Designing a minibinder against a Vibrio cytochrome c

This site on a Vibrio cytochrome c poses a problem of mixed chemistry. Oily side chains, which gain from being covered, lie among charged ones, which need water or a polar partner. A 65-residue binder with three helices has to accommodate both.

Target sequence: MIKQPNGITNVKKTLTTLLAALPLCVFAQQNVIEQRQDAFNDIDSLAKQTEEALSKSDINWPLITENSESLKNHSHALLSLFPQGSQENSKAKASVWNSPDKFQRLLKQMDDGFQTLYQASLNQDSSVAELGLERAQDTCGSCHRSYRSRW

Starting binder: SDFFDDDNFDEDAFMREMENMMASDDADAAMDMFMNMLDNGSDKARKAAFRYLFPFLQYLAYSPL

In silico complex, binder last:
């Protein structure tokens, strides 16, 4: 009964501590890369749905408020989703971290547009909502979609 | 040269300049051009910058190629 209690317990505690520390660091790095990629994909989808909803003669304001709240939350979160050390194993340009003030200013331009859209939706102001959406992500339906695909 | 004059704004020239900077991996110059267009551009130039802001942010964040 004495032969195993301390040896097994100590090894298990040591292994658990080491394993828990390593996965947490790796998970944090992988998670932020996935979060920013998911945020861009969600913004693309929600902005297109919101533009379509605003174009109708009978505007679905509850839908626009819900979508614009998500849009602004994604755009705001992106401001913190590019920490130092998160370029590795991503397709991000080094300039994001070499010129962070420039990159962050462009992200903030998009975020300000979605903030405007969200506030306009609460007031059911379609003119200001369209302006906010245009300043965040203008999808020109007829003029420049082919140029977007090159990038 | 007339990114700041609506009567002479050439969106195709703007796009070619952006593509040239991106092809030469000069993302800092491309960001400077975008910010200058947003800050100091004419109405047409600013609308063009807004139109391409999201795809440009995608390029910086996870370039497809």
């Amino acid at each position: 009964m004495i032969k195993q209690p301390n040896g097994i317990t100590n090894v298990k505690k040591t292994l658990t501590t080491l394993l828990a520390a390593l996965p947490l660091c790796v998970f944090a790095q992988q998670n932020v890369i996935e979060q920013r990629q998911d945020a861009f994909n969600d913004i693309d989808s929600l902005a297109k749905q919101t533009e379509e909803a605003l174009s109708k003669s009978d505007i679905n304001w509850p839908l626009i408020t819900e979508n614009s709240e998500s849009l602004k939350n994604h755009s705001h979160a992106l401001l913190s989703l590019f920490p130092q050390g998160s370029q590795e194993n991503s397709k991000a340009k080094a300039s994001v971290w070499n010129s962070p003030d420039k990159f962050q200013r462009l992200l903030k331009q998009m975020d300000d547009g979605f903030q405007t859209l969200y506030q306009a939706s609460l007031n059911q102001d379609s003119s200001v909502a369209e302006l906010g959406l245009e300043r965040a992500q203008d999808t020109c339906g007829s003029c420049h979609r082919s140029y977007r695909s090159r990038w | 040269s007339d990114f700041f004059d609506d009567d002479n704004f050439d969106e195709d020239a703007f796009m070619r300049e952006m593509e040239n900077m991106m092809a030469s991996d000069d993302a800092d110059a491309a960001m400077d051009m975008f910010m200058n267009m947003l800050d100091n551009g004419s109405d047409k130039a600013r609308k063009a910058a807004f139109r391409y802001l999201f795809p440009f942010l995608q390029y910086l964040a996870y370039s497809p190629l």

Every structure and every verdict on binding here comes from computation, not from measurement. Each trial alters the reference, the best design so far, beginning with the starting binder. Changed residues always belong to the binder, and the residues they touch belong to the target.

1. What do Arg51Ala and Phe56Thr do in helix 3? Arg51 rests against Cys143, and Phe56 against Leu106 and Trp151. Result: The variant comes out far behind in the prediction, with no reliable placement on the target. Both changes shrink a contacting side chain, and the lost packing could matter at either position.

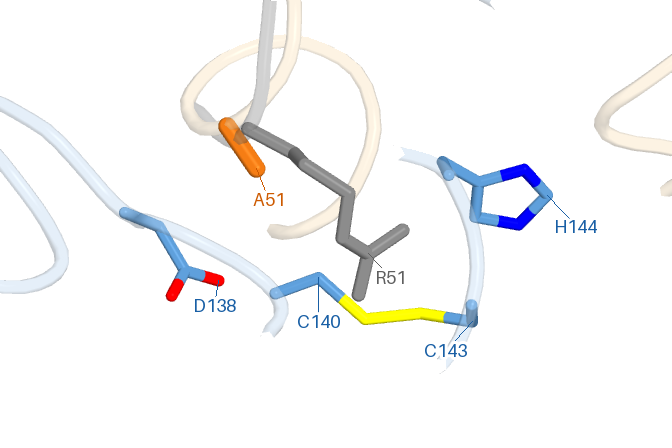
Arg51Ala laid onto the reference pose near target Asp138, Cys140 and Cys143, with the old side chain gray, the new one orange and target residues blue. Dashes in these pictures mark polar contacts in a single prediction; a bond that most other predictions lack is treated as absent in the text.

2. How do Met31Ala in helix 2 and Ser63Asp in the tail fare? Met31 touches Ser95, Lys102, Phe103 and Leu106, while Ser63 grazes Lys91 and Lys93. Result: Predicted binding is essentially unchanged, so the reference stays. Ala31 keeps only Lys102, while Asp63 hydrogen-bonds with Gln37 and the Lys91 backbone. Either Met31 is dispensable or the new bonds offset its loss.

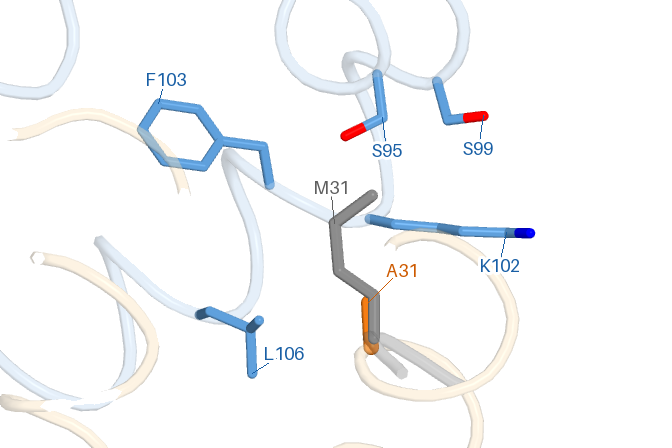
Met31Ala beside target Ser95, Lys102, Phe103 and Leu106.

3. What follows from Asp12Asn in helix 1 with Phe56Trp? Asp12 has no lasting target contact, and Phe56 lies against Leu106 and Trp151. Result: The pair is predicted to diminish binding sharply, and no dependable pose emerges. The larger ring may not fit at 56. Smaller and larger replacements have now both accompanied large setbacks, though neither was tested alone.

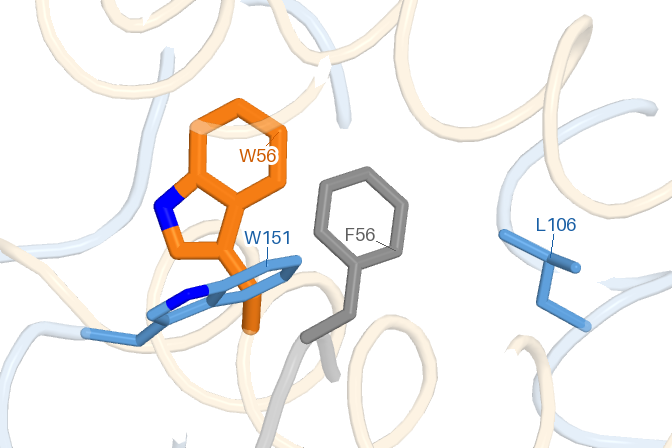
Phe56Trp laid onto the reference pose near target Leu106 and Trp151.

4. What about Phe50Tyr in helix 3 with Ser63Gly? Phe50 contacts Gln109 and Arg135, and Ser63 only brushes Lys91 and Lys93. Result: This design is predicted to bind more tightly and becomes the reference. Tyr50 lies against Glu134 and Arg135, and Gly63 barely reaches Lys91. Binder Asp28 gains a salt bridge to Lys102. A hydroxyl-bearing ring plausibly suits its charged neighbors, but glycine's flexibility could also contribute.

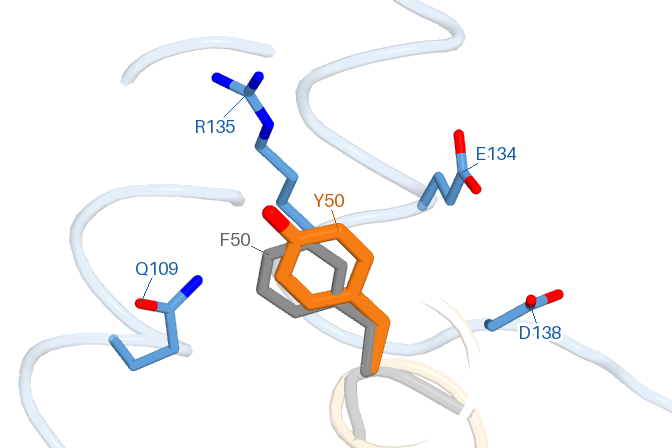
Phe50Tyr among target Gln109, Glu134, Arg135 and Asp138.

5. How does the binder respond to Glu19Gln in helix 1 and Ala61Trp in helix 3? Glu19 forms a salt bridge with Arg150, and Ala61 sits against Phe40 and Phe82. Result: It falls far behind in the prediction. Gln19 still touches Arg150 but loses the charge pairing. Trp61 adds Gln37 and Ala92, while binder Phe56, Gln58 and Leu60 each lose packing, suggesting that the bulky ring unseats the helix.

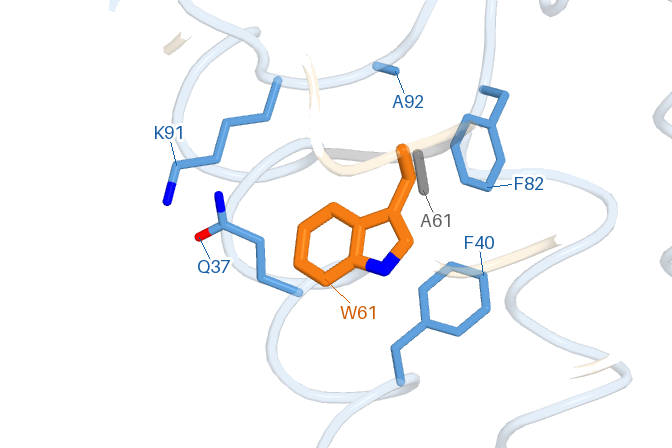
Ala61Trp among target Gln37, Phe40, Phe82 and Ala92.

6. What happens with Glu19Ala and Leu57Gly? Glu19 pairs with Arg150, and Leu57, in helix 3, nestles among Phe40, Phe103, Leu106, Leu107 and Met110. Result: Predicted binding is much weaker, and the complex cannot be modelled with confidence. Glycine would empty an oily pocket and loosen the helix, a likely cause, although the charge at 19 disappears too.

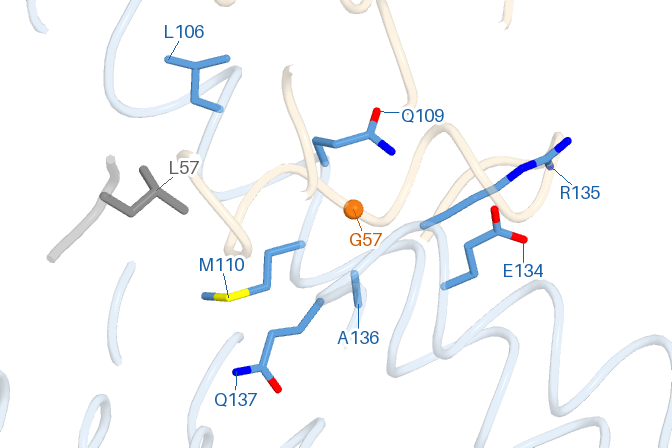
Leu57Gly laid onto the reference pose, with target Leu106, Gln109, Met110 and Arg135 drawn.

7. Where do Tyr50Arg and Leu57Met lead? Tyr50 lies against Glu134 and Arg135, and Leu57 occupies the pocket around Phe103 and Leu106. Result: The variant comes out behind in the prediction. Arg50 makes a backbone hydrogen bond with Asp138, but loses Glu134 and puts a positive charge beside Arg135. Met57 stays in the pocket without touching Phe103, so leucine's branched shape may fit better.

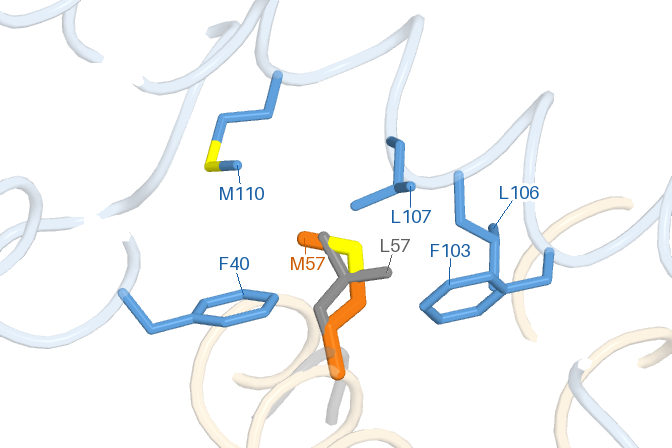
Leu57Met among target Phe40, Phe103, Leu106, Leu107 and Met110.

8. What is the effect of Tyr52Ser and Phe54Val in helix 3? Tyr52 touches Cys143 in this reference, and Phe54 spans Phe40, Ile43, Asp44, Met110 and Gln137. Result: Together they are predicted to diminish binding. Ser52 touches Trp151 instead, and Val54 retains only Met110 and Gln137. Valine is probably too short to cover the hydrophobic surface that the ring reached.

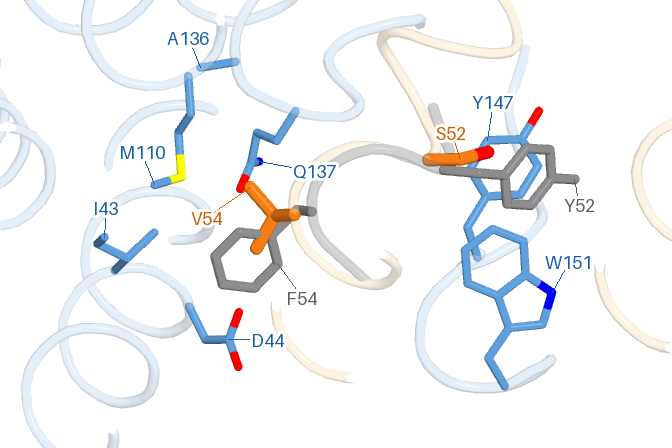
Phe54Val and Tyr52Ser with target Ile43, Asp44, Met110, Gln137, Tyr147 and Trp151.

9. How do Arg16Asp, Ala27Asp, Arg51Lys and Tyr62Asn, spread over all three helices, combine? Arg16 has no stable contact, and Ala27 grazes Ser95. Arg51 touches Cys143 and forms a salt bridge with Asp138, while Tyr62 rests on Gln37 and Phe40. Result: The combination is predicted to boost binding, and all four changes carry forward. Asp16 lies just within reach of Arg150, Asp27 meets Lys93, and binder Asp25 gains a salt bridge to that lysine. Lys51 keeps only Cys143, and Asn62 makes little contact. Added negative charge near basic target residues may outweigh those losses.

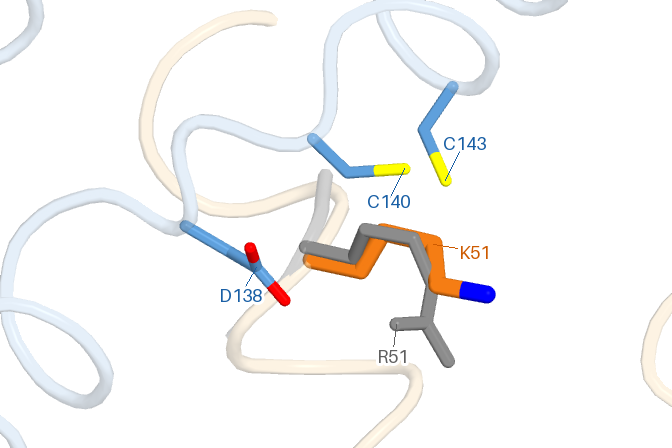
Arg51Lys beside target Asp138, Cys140 and Cys143.

10. What comes of Asp12Trp, Asp25Trp, Leu53Arg and Gly63Trp? Asp12 has no regular partner, and Asp25, in a loop, pairs with Lys93. Leu53 in helix 3 touches Leu106, Gln109 and Met110, and Gly63 bonds backbone to backbone with Lys91. Result: This binder is predicted to bind more weakly. Its pose shifts, with Trp12 on Tyr147 and Trp63 on the patch around Phe40. Trp25 loses the salt bridge, and Arg53 gives up Leu106 and Met110 while bonding to the Arg135 backbone. The new packing apparently cannot repay what is displaced.

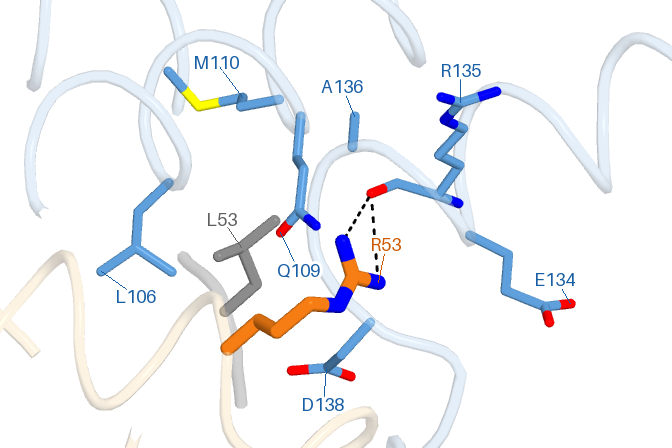
Leu53Arg near target Leu106, Gln109, Met110 and Arg135.

11. How do Leu57Gln and Leu60Asn affect helix 3? Leu57 fills the oily pocket, while Leu60 touches Phe103 and Lys93 and shares a backbone hydrogen bond with the latter. Result: The prediction puts the variant far behind and yields no trustworthy pose. Amides are costly to bury without hydrogen-bond partners, which probably makes them poor substitutes for these leucines.

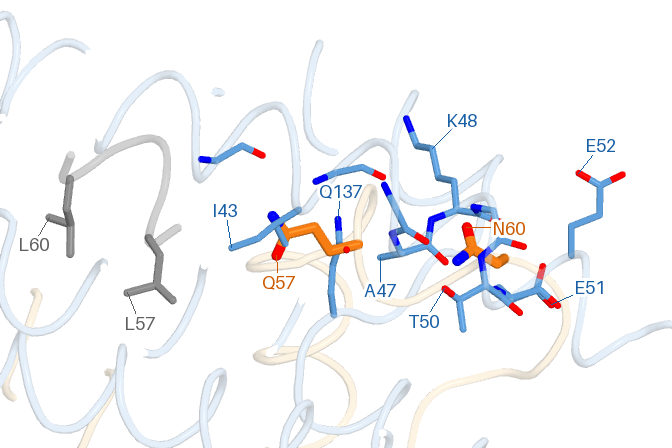
Leu57Gln and Leu60Asn laid onto the reference pose, with target Phe40, Ile43, Asp44 and Gln137 drawn.

12. What do Met22Leu, Asp27Ala, Leu53Phe and Asn62Tyr produce? Met22 in helix 1 touches Trp151, Asp27 meets Lys93, Leu53 contacts Leu106, Gln109 and Met110, and Asn62 skims the area around Gln37. Result: Binding is predicted to weaken. Leu22 and Phe53 keep the same partners, and Tyr62 bonds to the Gln37 backbone. However, Ala27 barely reaches Lys93, binder Asp25 loses its salt bridge, and binder Leu57 loses Phe103. Poorer charge pairing or crowding by Phe53 could be responsible.

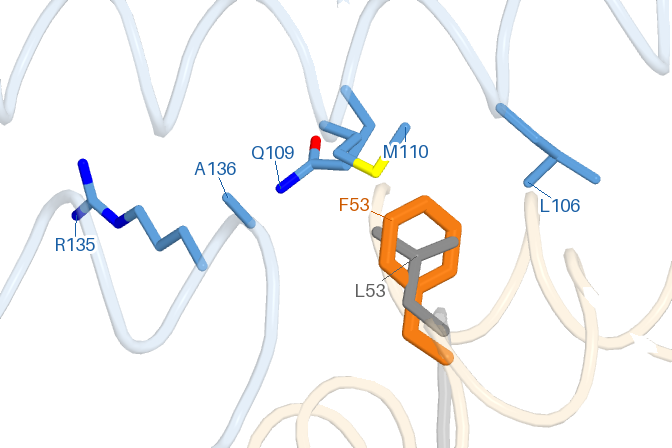
Leu53Phe among target Leu106, Gln109, Met110 and Arg135.

13. What happens with Phe34Met in helix 2 and Arg46Gln in helix 3? Phe34 touches Leu106, and Arg46 has no consistent target contact. Result: The design comes out ahead in the prediction and is the new reference. Met34 still touches Leu106 and Gln46 remains unengaged, so the contacts do not explain the gain.

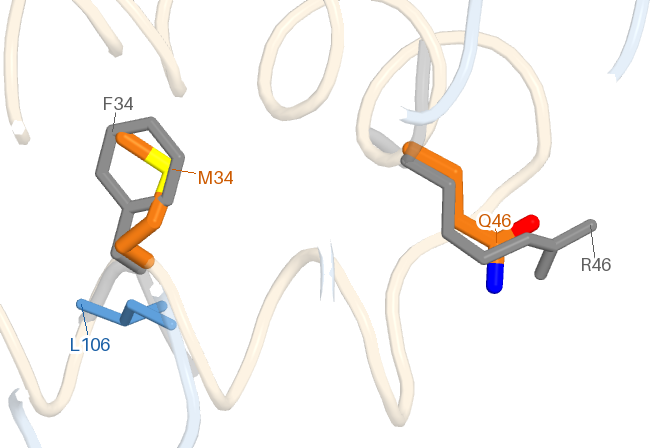
Phe34Met and Arg46Gln, with target Leu106.

14. How do Met22Leu and Leu65Pro, at the binder's tip, fare? Met22 rests on Trp151, and Leu65 forms a backbone hydrogen bond with it. Result: The variant is about level in the prediction and is not kept. Leu22 preserves the packing. Pro65, which has no backbone NH, loses the bond and only grazes Arg148 and Trp151, suggesting that this terminal link matters little.

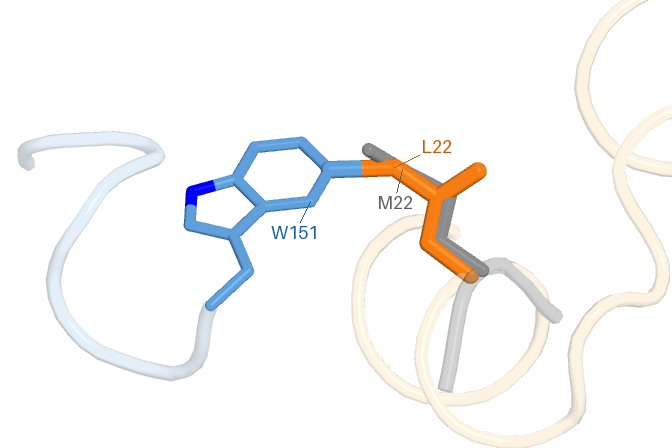
Met22Leu against target Trp151.

15. What follows from Glu19Asp, Met31Asp, Phe54Leu and Asn62Asp? Glu19 touches Arg150 and Trp151, and Met31 covers Ser95, Lys102, Phe103 and Leu106. Phe54 reaches from Phe40 to Met110, and Asn62 lightly touches the Gln37 area. Result: The set is predicted to diminish binding. Asp19 pairs with Arg150 and Asp62 bonds to Gln37, but Asp31 keeps only Lys102 and Leu54 loses Met110. Since alanine at 31 was tolerated in trial 2, a charge beside the oily patch or reduced coverage at 54 is the likelier cost.

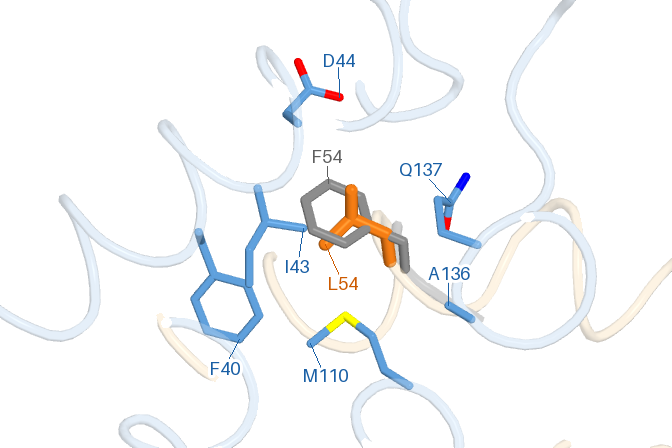
Phe54Leu among target Phe40, Ile43, Asp44, Met110 and Gln137.

16. What is the effect of Asp32Ile, Gln58Met, Asn62Phe and Leu65Asn? Asp32 in helix 2 pairs with Lys102, and Gln58 in helix 3 touches Phe40. Asn62 makes glancing contacts, and Leu65 bonds to the Trp151 backbone. Result: Predicted binding hardly moves, and the reference stands. Ile32 touches Lys102 without the salt bridge, Met58 and Asn65 keep the old contacts, and Phe62 covers Arg36, Gln37 and Phe40. These positions may be tolerant, or gains and losses may cancel.

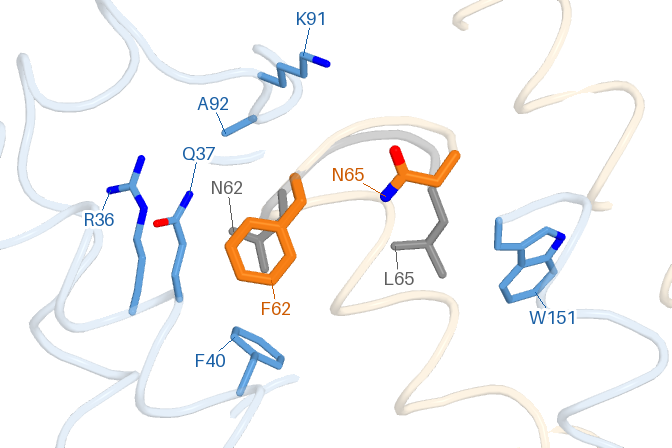
Asn62Phe and Leu65Asn with target Arg36, Gln37, Phe40 and Trp151.

17. Where do Met22Gln and the helix 3 changes Lys51His, Pro55Thr and Tyr59Arg lead? The old residues rest on Trp151, Cys143, Tyr147 and Lys93, respectively. Result: This design is predicted to bind far more weakly. Gln22 and Thr55 lose steady contact, His51 bonds to Glu134 instead, and Arg59 barely reaches the like-charged Lys93. Binder Tyr52 also leaves Tyr147. Lost packing on the target's aromatic end is a plausible cause.

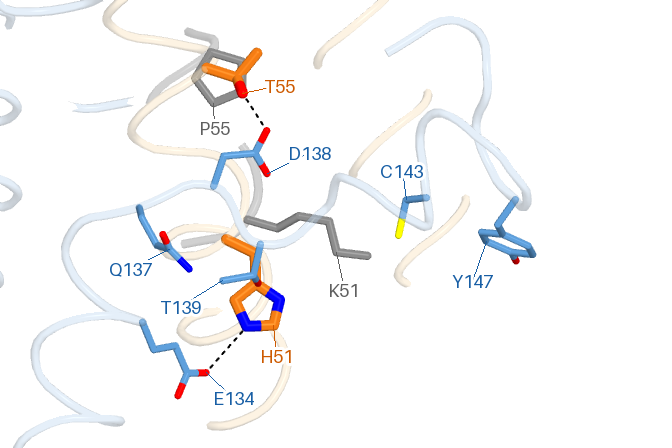
Lys51His and Pro55Thr near target Glu134, Cys143 and Tyr147.

The best design overall comes from trial 13 and is far ahead of the start in the prediction, with a confidently modelled interface. It carries Arg16Asp, Ala27Asp, Phe34Met, Arg46Gln, Phe50Tyr, Arg51Lys, Tyr62Asn and Ser63Gly.

Final binder: SDFFDDDNFDEDAFMDEMENMMASDDDDAAMDMMMNMLDNGSDKAQKAAYKYLFPFLQYLANGPL

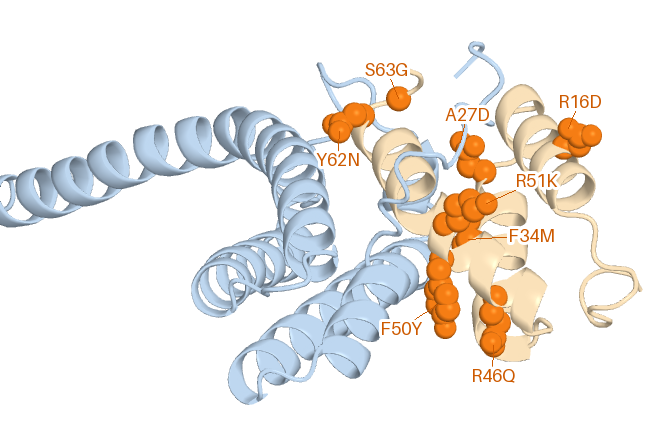
The whole final complex, with the target pale blue, the binder pale orange and side chains that differ from the start as orange spheres.

What does this target want from a binder? Since every trial combines changes, each preference is an inference. The predictions favor a well-fitted hydrophobic face on binder helix 3: leucine at 57 in the pocket of target Phe40, Phe103, Leu106, Leu107 and Met110, leucines at 53 and 60, phenylalanines at 54 and 56, and a small residue at 61. They also favor nonpolar packing from binder 22 on target Trp151, and from binder Tyr52 and Pro55 on target Tyr147.

Around this core, the predictions favor tyrosine at binder 50 beside target Glu134 and Arg135, and acidic binder residues facing basic ones: 19 near target Arg150, 25 and 27 near target Lys93, and 28 near target Lys102. Binder positions 32, 58, 62 and 65 appear more forgiving. The predictions argue against shrinking the core side chains, placing polar or charged groups against the oily patch, and forcing tryptophan into 56 or 61.